Interviewer: What surface does this minibinder, 82 residues long, cover on its target, a MaoC-like domain-containing protein from Actinomycetes?

The target: MGEVPVPAPLVWEPTAGVPRDYARVSGDRSAVHLDGEAAHGVGLPGVILHGMYVYGYVATYLSRHAVDHGGHLASFECRFQAPMLPGKPITVQFERGDAGAAVRVEAHQSDRSVLSGVALVLPGRPHDAR

The starting binder: MSLREALILFIGVYGQLMRKFGDNEEAIEFVNKMNEAEDDEEIREVIQELIEALEEKIDEVDEEGKRKIRIFLRFLKYVRDQ

Predicted starting complex, target first:
């Protein structure tokens, strides 16, 4: 079995409640995620998503795609390039990377790059050697 | 919030905690297991594994980490028991 194919683009719109829910579960209650006035005070148009919420969403999609094709997600590393807002769509594009198992990941919101990274998507099950 | 939506939050939170104390390899293991699960009972088994992983690590982290792990464990156990 060859390489896992490059995933189709992902689009979703995080709801306005997501930053509150993430803060409750994580204990990360920084004011820019929860208080619109605090966010405006630092030049943001409103409260912003936690970066690791977006990471988790994209990782879950990559893993689902890999598992559907008989593979698995082996790693995913990224940088958050700009603040991300709830209530607006996030679009994620995927391209074949420099090595065959590598998948480049680029996310945008409102024409701005918000996340860029590299996933390693391998054929086969991760637990076969166990 | 659906169980699948809750798990997405849990993967992000686990990864955030593990980046502070290590790397994201275990978070990625859990997300693959979640996506391999065939029903809600198997998903609850993955949540139980996540609980056990956090319970093993809690003594290895500072007081800030312990506090955040305790918060996260409370939500994981609540969702598992639904």
């Amino acid at each position: 079995m060859g390489e896992v194919p490059v995933p189709a683009p992902l689009v979703w719109e995080p709801t306005a409640g997501v930053p509150r829910d993430y803060a409750r579960v994580s204990g990360d209650r920084s004011a820019v995620h929860l208080d619109g006035e605090a966010a405006h005070g630092v030049g943001l148009p409103g409260v912003i998503l936690h970066g690791m919420y977006v990471y988790g969403y994209v990782a879950t999609y990559l893993s689902r795609h890999a598992v559907d094709h008989g593979g698995h997600l082996a790693s995913f590393e990224c940088r958050f390039q700009a603040p991300m807002l709830p209530g607006k769509p996030i679009t994620v594009q995927f391209e074949r990377g420099d090595a065959g198992a590598a998948v480049r990941v680029e996310a945008h919101q409102s024409d701005r790059s918000v996340l860029s990274g590299v996933a390693l998507v391998l054929p086969g099950r991760p637990h076969d050697a166990r | 919030m659906s169980l699948r939506e809750a798990l997405i939050l849990f993967i992000g939170v686990y990864g955030q905690l593990m980046r502070k104390f290590g790397d994201n390899e275990e978070a990625i293991e859990f997300v693959n297991k979640m996506n391999e699960a065939e029903d809600d009972e198997e998903i609850r088994e993955v949540i139980q594994e996540l609980i056990e992983a956090l319970e093993e690590k809690i003594d290895e982290v500072d007081e800030e980490g312990k506090r955040k792990i305790r918060i996260f464990l409370r939500f994981l156990k609540y969702v598992r028991d639904q």

Designer: It covers two helices and a strand. Binder helices 1 and 4 lie against the target helix bearing Y22 and V25. Helix 1 also reaches the target helix running from M52 to V67, which binder helix 2 follows while touching the strand around target L73. All structures and effects here come from computation, so they are plausible but untested by experiment.

Interviewer: Binder L9 rests against target D21, Y22 and Y53, and binder I28 against the strand from L73 to F76. What do L9→F and I28→E do?

Designer: They are predicted to weaken binding greatly, leaving no reliable pose. Glutamate probably pays a price for sitting on a largely nonpolar patch, though phenylalanine could also crowd its site.

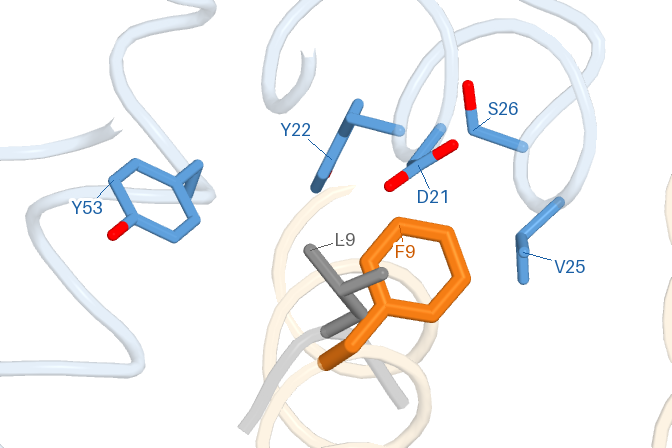
L9→F on the earlier pose near target D21, Y22 and Y53, with the old side chain gray, the new one orange and target residues blue. Here and below, any dashes link polar atoms that lie close in one sampled model; some don't hold up in repeat predictions, and the text doesn't count them.

Interviewer: What about R4→A, V13→N and E36→K? R4 has no stable partner, V13 touches target Y22, V25 and S26, and E36 touches target V67 and pairs with R125.

Designer: This mutant is predicted to weaken binding sharply. N13 keeps side-chain packing only with target S26, and K36 puts a positive charge beside target R125. Lost hydrophobic contact and repulsion may both contribute.

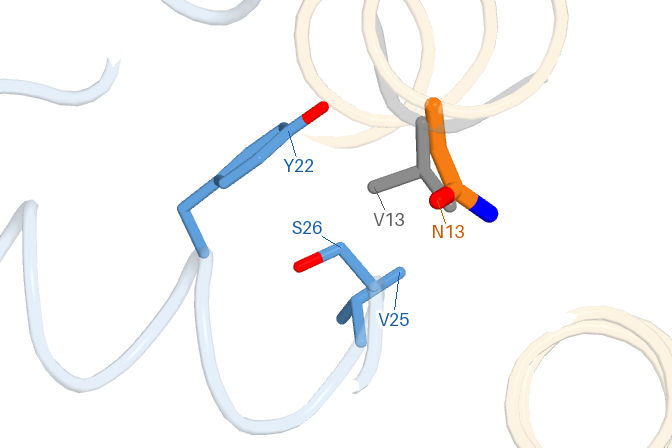
V13→N beside target Y22, V25 and S26.

Interviewer: And R19→Q, I28→V and N32→Y? R19 touches target M52, I28 covers the strand, and N32 hydrogen-bonds to target S63 and the L73 backbone.

Designer: Binding is predicted to weaken severely, and the binder has no dependable placement. Tyrosine may be too large to bridge helix and strand as asparagine does, but its effect isn't isolated.

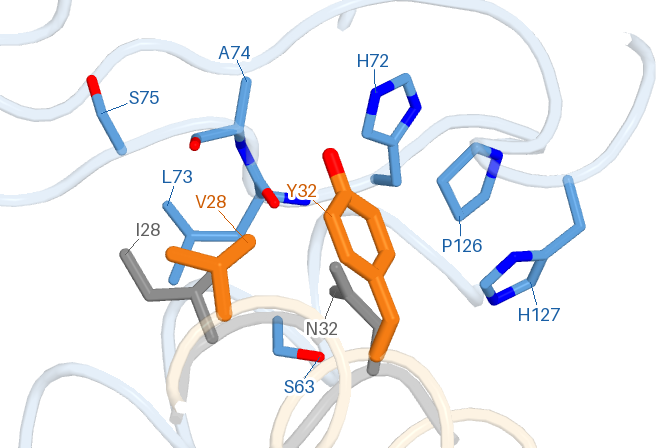
N32→Y and I28→V on the earlier pose, near target S63, L73, A74 and S75.

Interviewer: Binder N35 hydrogen-bonds to target T60, S63 and R64, while binder I71 grazes target R24, V25 and G27. How do N35→F and I71→V fare?

Designer: They are predicted to weaken binding greatly. V71 remains peripheral, and F35 lies against the same residues as N35 without the hydrogen bonds. Binder V31 also loses contacts, suggesting that the ring displaces helix 2.

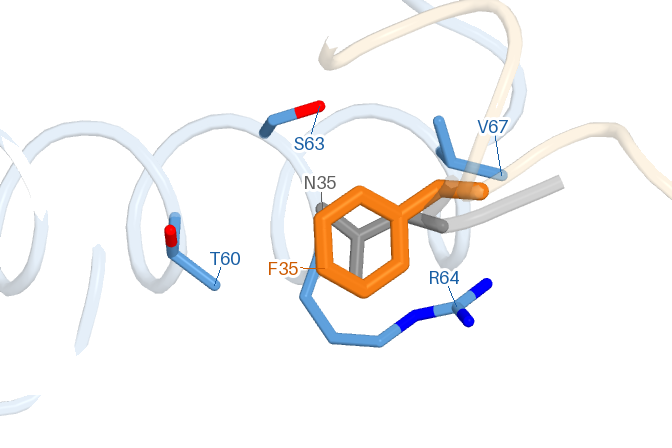
N35→F among target T60, S63, R64 and V67.

Interviewer: At those same positions, what about N35→G and I71→R?

Designer: That pair is predicted to strengthen binding, and the mutant becomes the parent, the design that further swaps build on. G35 keeps a backbone hydrogen bond to target R64, and binder A37 adds another. R71 bonds to the target's R24 backbone and lies along V25 and G27, despite the positive R29 nearby. Removing a side chain may let helix 2 settle, though either swap could explain the gain.

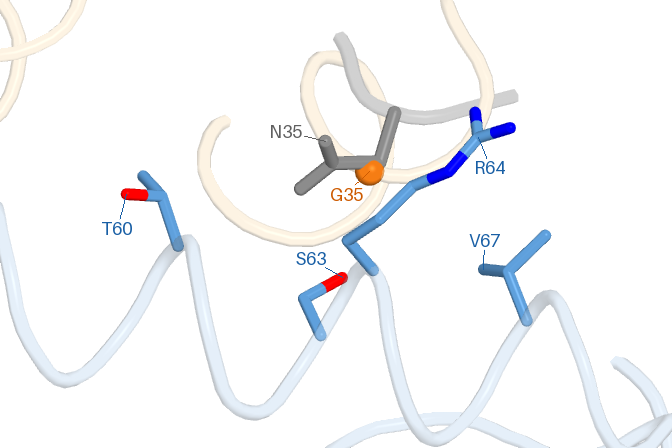
N35→G among target T60, S63, R64 and V67.

Interviewer: Consider L9→I, E36→M and E38→K. L9 now touches target D21, Y22 and V25, E36 touches target V67, and E38 forms a salt bridge with target R64.

Designer: Predicted binding stays about level, so the parent stands. I9 meets target Y22, V25 and Y53, M36 keeps V67, and K38 only brushes R64. The salt bridge looks dispensable, and isoleucine seems an adequate substitute for leucine.

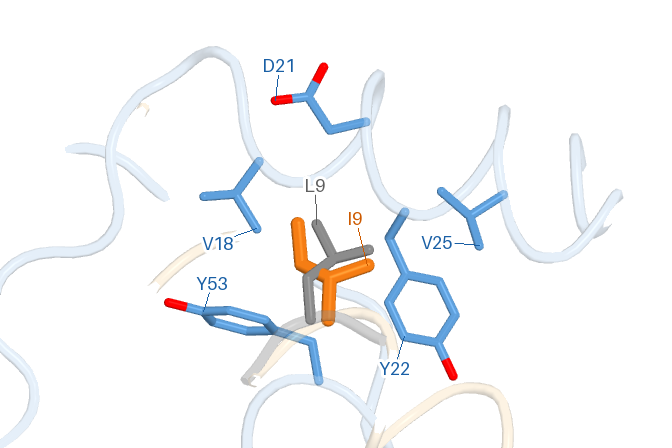
L9→I near target D21, Y22, V25 and Y53.

Interviewer: What of E5→L and I11→V? E5 has no lasting contact, and I11 just reaches target T60.

Designer: Together they are predicted to weaken binding. L5 finds no partner, V11 meets target G56, and binder Q16 loses its packing with target Y22 and its bond to D28. Helix 1 may shift, but the contacts offer no clear explanation.

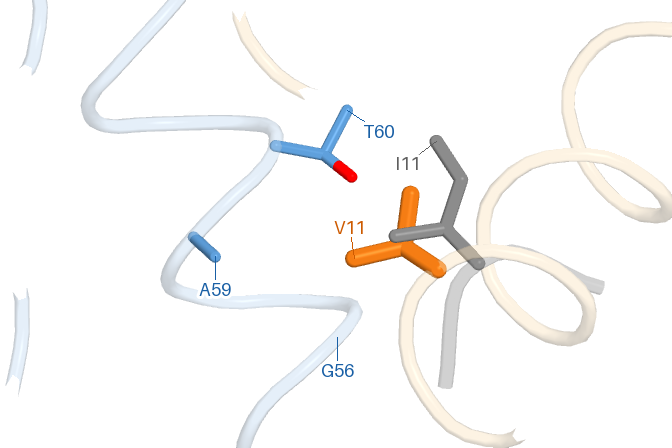
I11→V near target G56, A59 and T60.

Interviewer: Take G12→I, R19→Y and G35→I. The glycines make backbone hydrogen bonds to target Y22 and R64 respectively, and R19 leans on target M52.

Designer: These are predicted to weaken binding drastically, with no convincing pose. Glycine lets a helix approach a surface closely, so branched side chains at either site could hold the proteins apart.

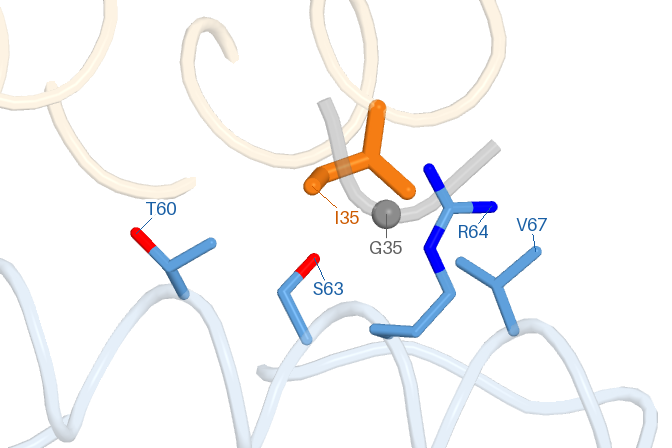
G35→I near target T60, S63, R64 and V67.

Interviewer: How about M1→V, R19→E and G35→R? M1 skims target D21, while the other two have those same contacts with target M52 and R64.

Designer: Again binding is predicted to weaken greatly, and the placement is uncertain. Every mutant with a bulky residue at binder position 35 has fared badly, which suggests limited room, although each carries other swaps.

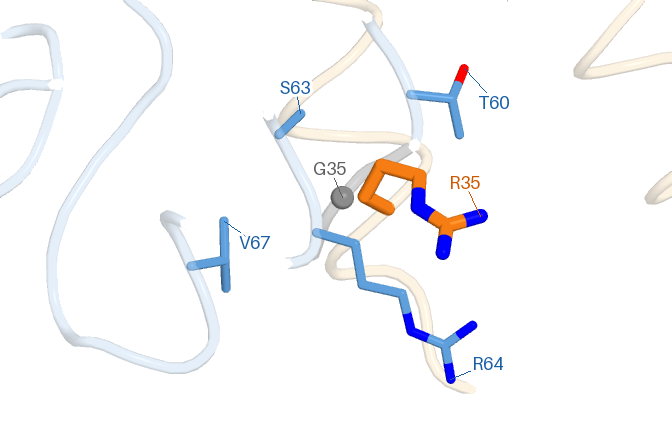
G35→R near target T60, S63, R64 and V67.

Interviewer: What happens with E38→K and E64→K? Binder E38 pairs with target R64, and binder E64 has no regular partner.

Designer: Binding is predicted to be essentially unchanged. Neither lysine holds a target contact, another sign that this loop's salt bridge contributes little, perhaps because water competes for the charges.

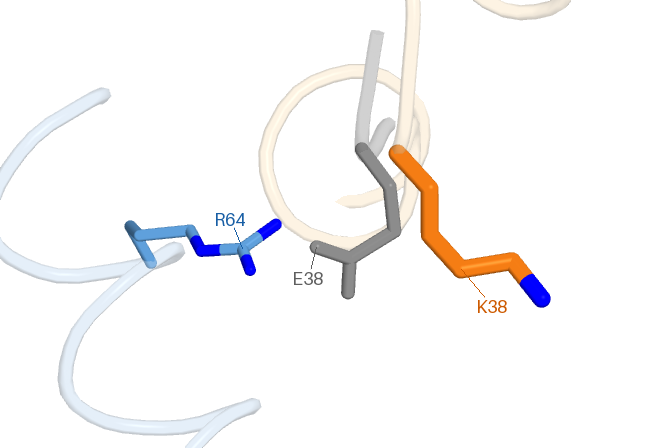
E38→K near target R64.

Interviewer: And N32→Q with E36→D? N32 links target S63 and L73, and E36 rests on target V67.

Designer: The prediction is little changed. Q32 gives up target S63 but keeps the L73 backbone bond and touches P126, while D36 trades V67 for a salt bridge with target R125. An amide that reaches the strand may be enough.

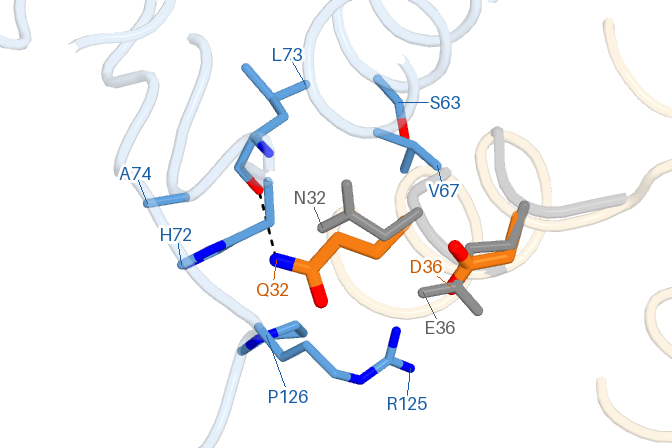
N32→Q and E36→D near target S63, V67, L73, R125 and P126.

Interviewer: Suppose the swaps are I11→V, G12→A and F72→R. I11 brushes target T60, G12 bonds to target Y22, and F72 covers target V25.

Designer: They are predicted to weaken binding heavily. A12 lacks the Y22 bond, R72 moves from target V25 to S26, and binder Q16 loses its packing. Even a methyl group may crowd position 12, but losing the aromatic ring could matter too, and V11 has already appeared in a mutant predicted to bind less well.

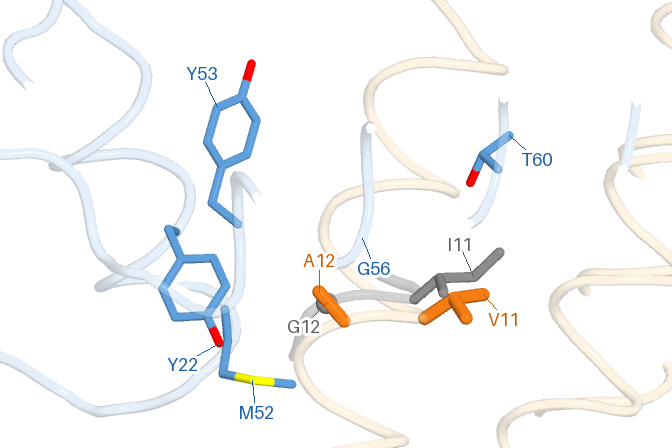
G12→A and I11→V near target Y22, M52, Y53, G56 and T60.

Interviewer: What about I11→L and I28→L? I11 has that light touch on target T60, and I28 sits on target L73 and S75.

Designer: Predicted binding holds about steady. Both leucines reproduce the parent's contacts, so these sites appear to tolerate different branching when size and hydrophobicity are preserved.

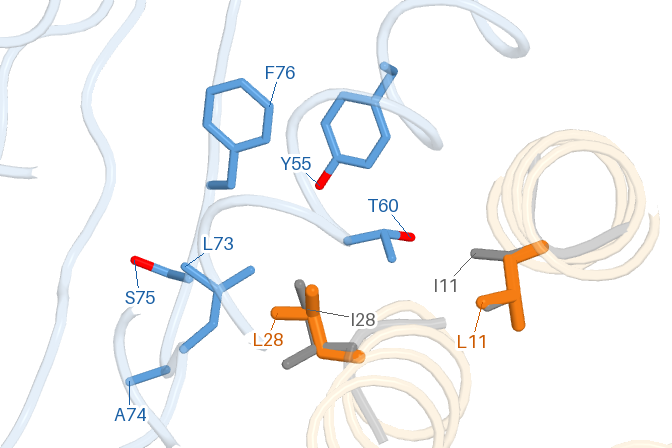
I28→L and I11→L near target T60, L73 and S75.

Interviewer: Binder R71 bonds to the target's R24 backbone, and binder F75 lies over target R24 and V25. What do R71→T and F75→Y do?

Designer: They are predicted to leave binding much the same, and aren't kept. Y75 preserves the ring's contacts, while T71 hardly reaches the target. That hints that G35 matters more than R71 in the earlier gain, unless tyrosine compensates here.

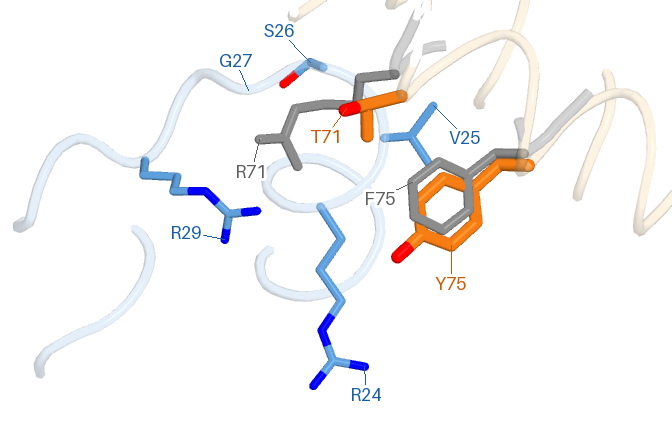
R71→T and F75→Y near target R24, V25 and G27.

Interviewer: And E36→Q with F72→H, where the old residues touch target V67 and V25 respectively?

Designer: This pair is predicted to weaken binding greatly. Q36 still touches V67. H72 bonds to the target's V25 backbone but packs against S26 instead, and binder R71 also slips off V25. A polar bond probably cannot replace hydrophobic cover of that valine.

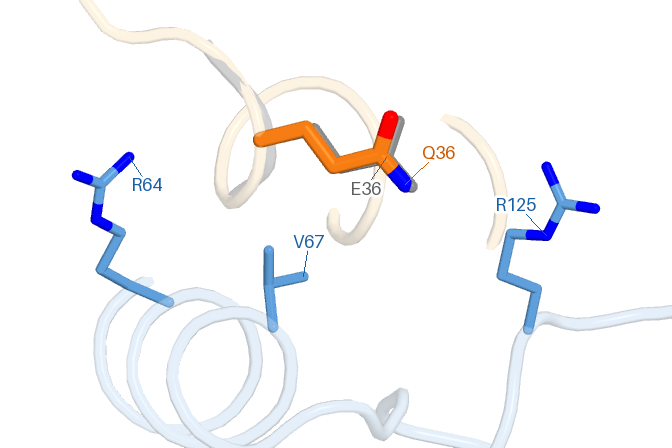
E36→Q near target R64, V67 and R125.

Interviewer: What comes of R4→E, G15→S and E25→K? Binder R4 and E25 lack steady partners, and G15 grazes target M52.

Designer: They are predicted to strengthen binding, and all three pass into the new parent. E4 forms a salt bridge with target R64, S15 meets target Y55, and K25 has no stable contact. The added contacts plausibly help, though no swap is isolated. Binder Q16 loses its bond to target D28 here too, so that bond seems inessential.

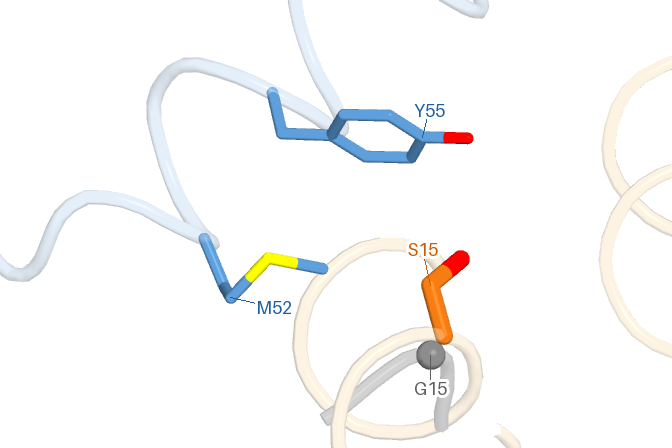
G15→S beside target M52 and Y55.

Interviewer: How do L9→K and V31→Q compare with that parent? L9 touches target D21, Y22 and V25, and V31 touches target A59 and makes a backbone bond to S63.

Designer: Binding is predicted to weaken. K9 pairs with target D21 and Q31 bonds to target T60, but K9 leaves Y22 and V25, and the binder loses its E4 salt bridge and G12 hydrogen bond. The new polar contacts apparently don't repay those losses.

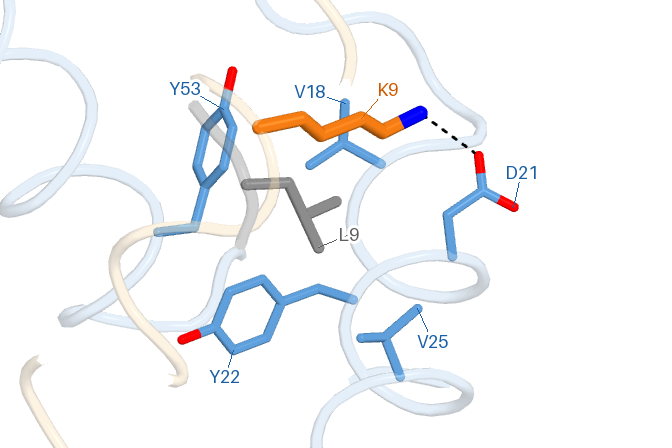
L9→K among target V18, D21, Y22, V25 and Y53.

Interviewer: What about F10→V, R19→K and F75→L? Both rings touch target V25, F75 also meets target R24, and R19 rests on target M52.

Designer: The mutant is predicted to weaken binding sharply. V10 loses steady contact, L75 keeps only V25, and K19 merely skims target M52 and Y55. The smaller side chains probably fail to fill the interface.

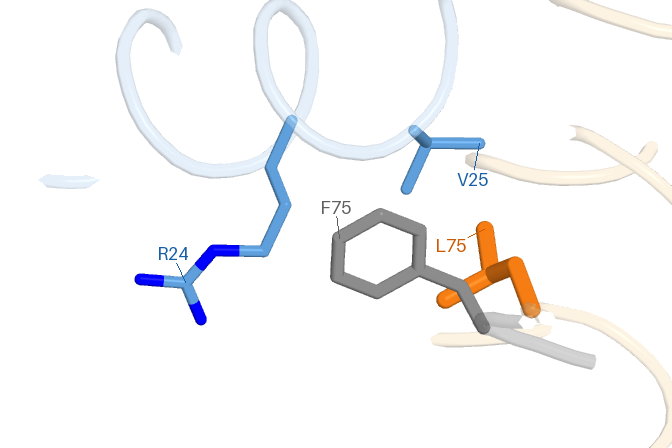
F75→L beside target R24 and V25.

Interviewer: And G12→K with Q16→M? Both old residues hydrogen-bond to target Y22, and Q16 also touches target M52.

Designer: They are predicted to weaken binding severely, and no trustworthy pose emerges. Lysine likely cannot fit where glycine sits, consistent with the alanine and isoleucine mutants, and methionine lacks glutamine's hydrogen-bonding amide.

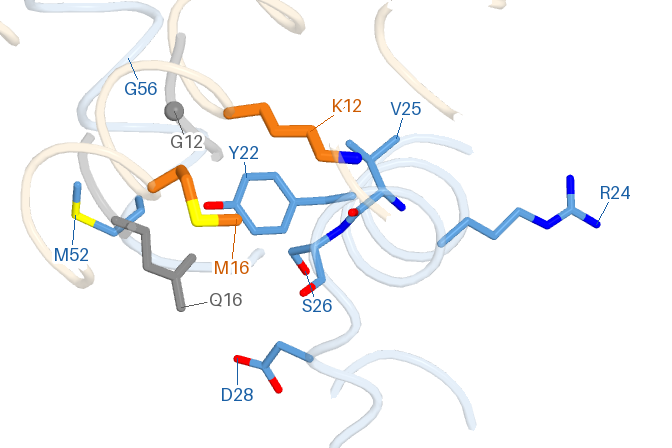
G12→K and Q16→M on the earlier pose, near target Y22, D28, M52 and G56.

Interviewer: Which design comes out best overall?

Designer: The predictions favor the parent carrying R4→E, G15→S, E25→K, N35→G and I71→R, whose interface is modelled with confidence.

Its sequence: MSLEEALILFIGVYSQLMRKFGDNKEAIEFVNKMGEAEDDEEIREVIQELIEALEEKIDEVDEEGKRKIRRFLRFLKYVRDQ

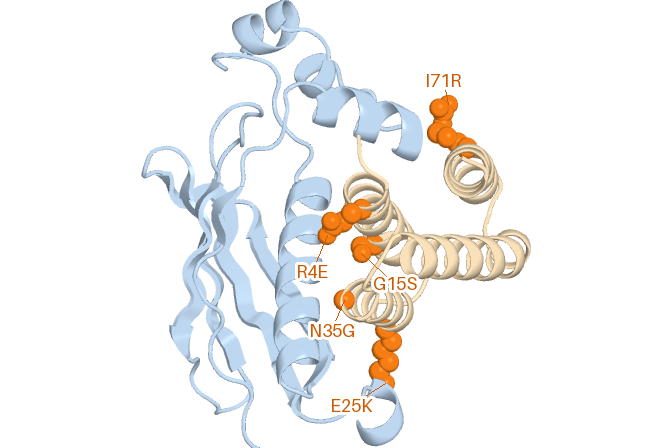
The final complex, with the target pale blue, the binder pale orange and side chains that differ from the start as orange spheres.

Interviewer: So what does this target want from a binder?

Designer: The predictions favor hydrophobic cover around target Y22 and V25, from leucine or isoleucine at binder position 9, valine at 13 and aromatic rings at 10, 72 and 75, with phenylalanine preferred to histidine at 72. They favor glycine at binder positions 12 and 35, where room seems scarce, and keeping binder Q16 and R19 against target M52. The target strand suits isoleucine or leucine at binder position 28 and an amide at 32. Binder E4 and S15 may add grip on target R64 and Y55.

Since the swaps come in groups, each preference is an inference. The pattern argues against bulk at binder positions 12 and 35, charged or polar replacements at 9, 13, 28 and 72, and trading away hydrophobic packing just to gain a hydrogen bond or salt bridge.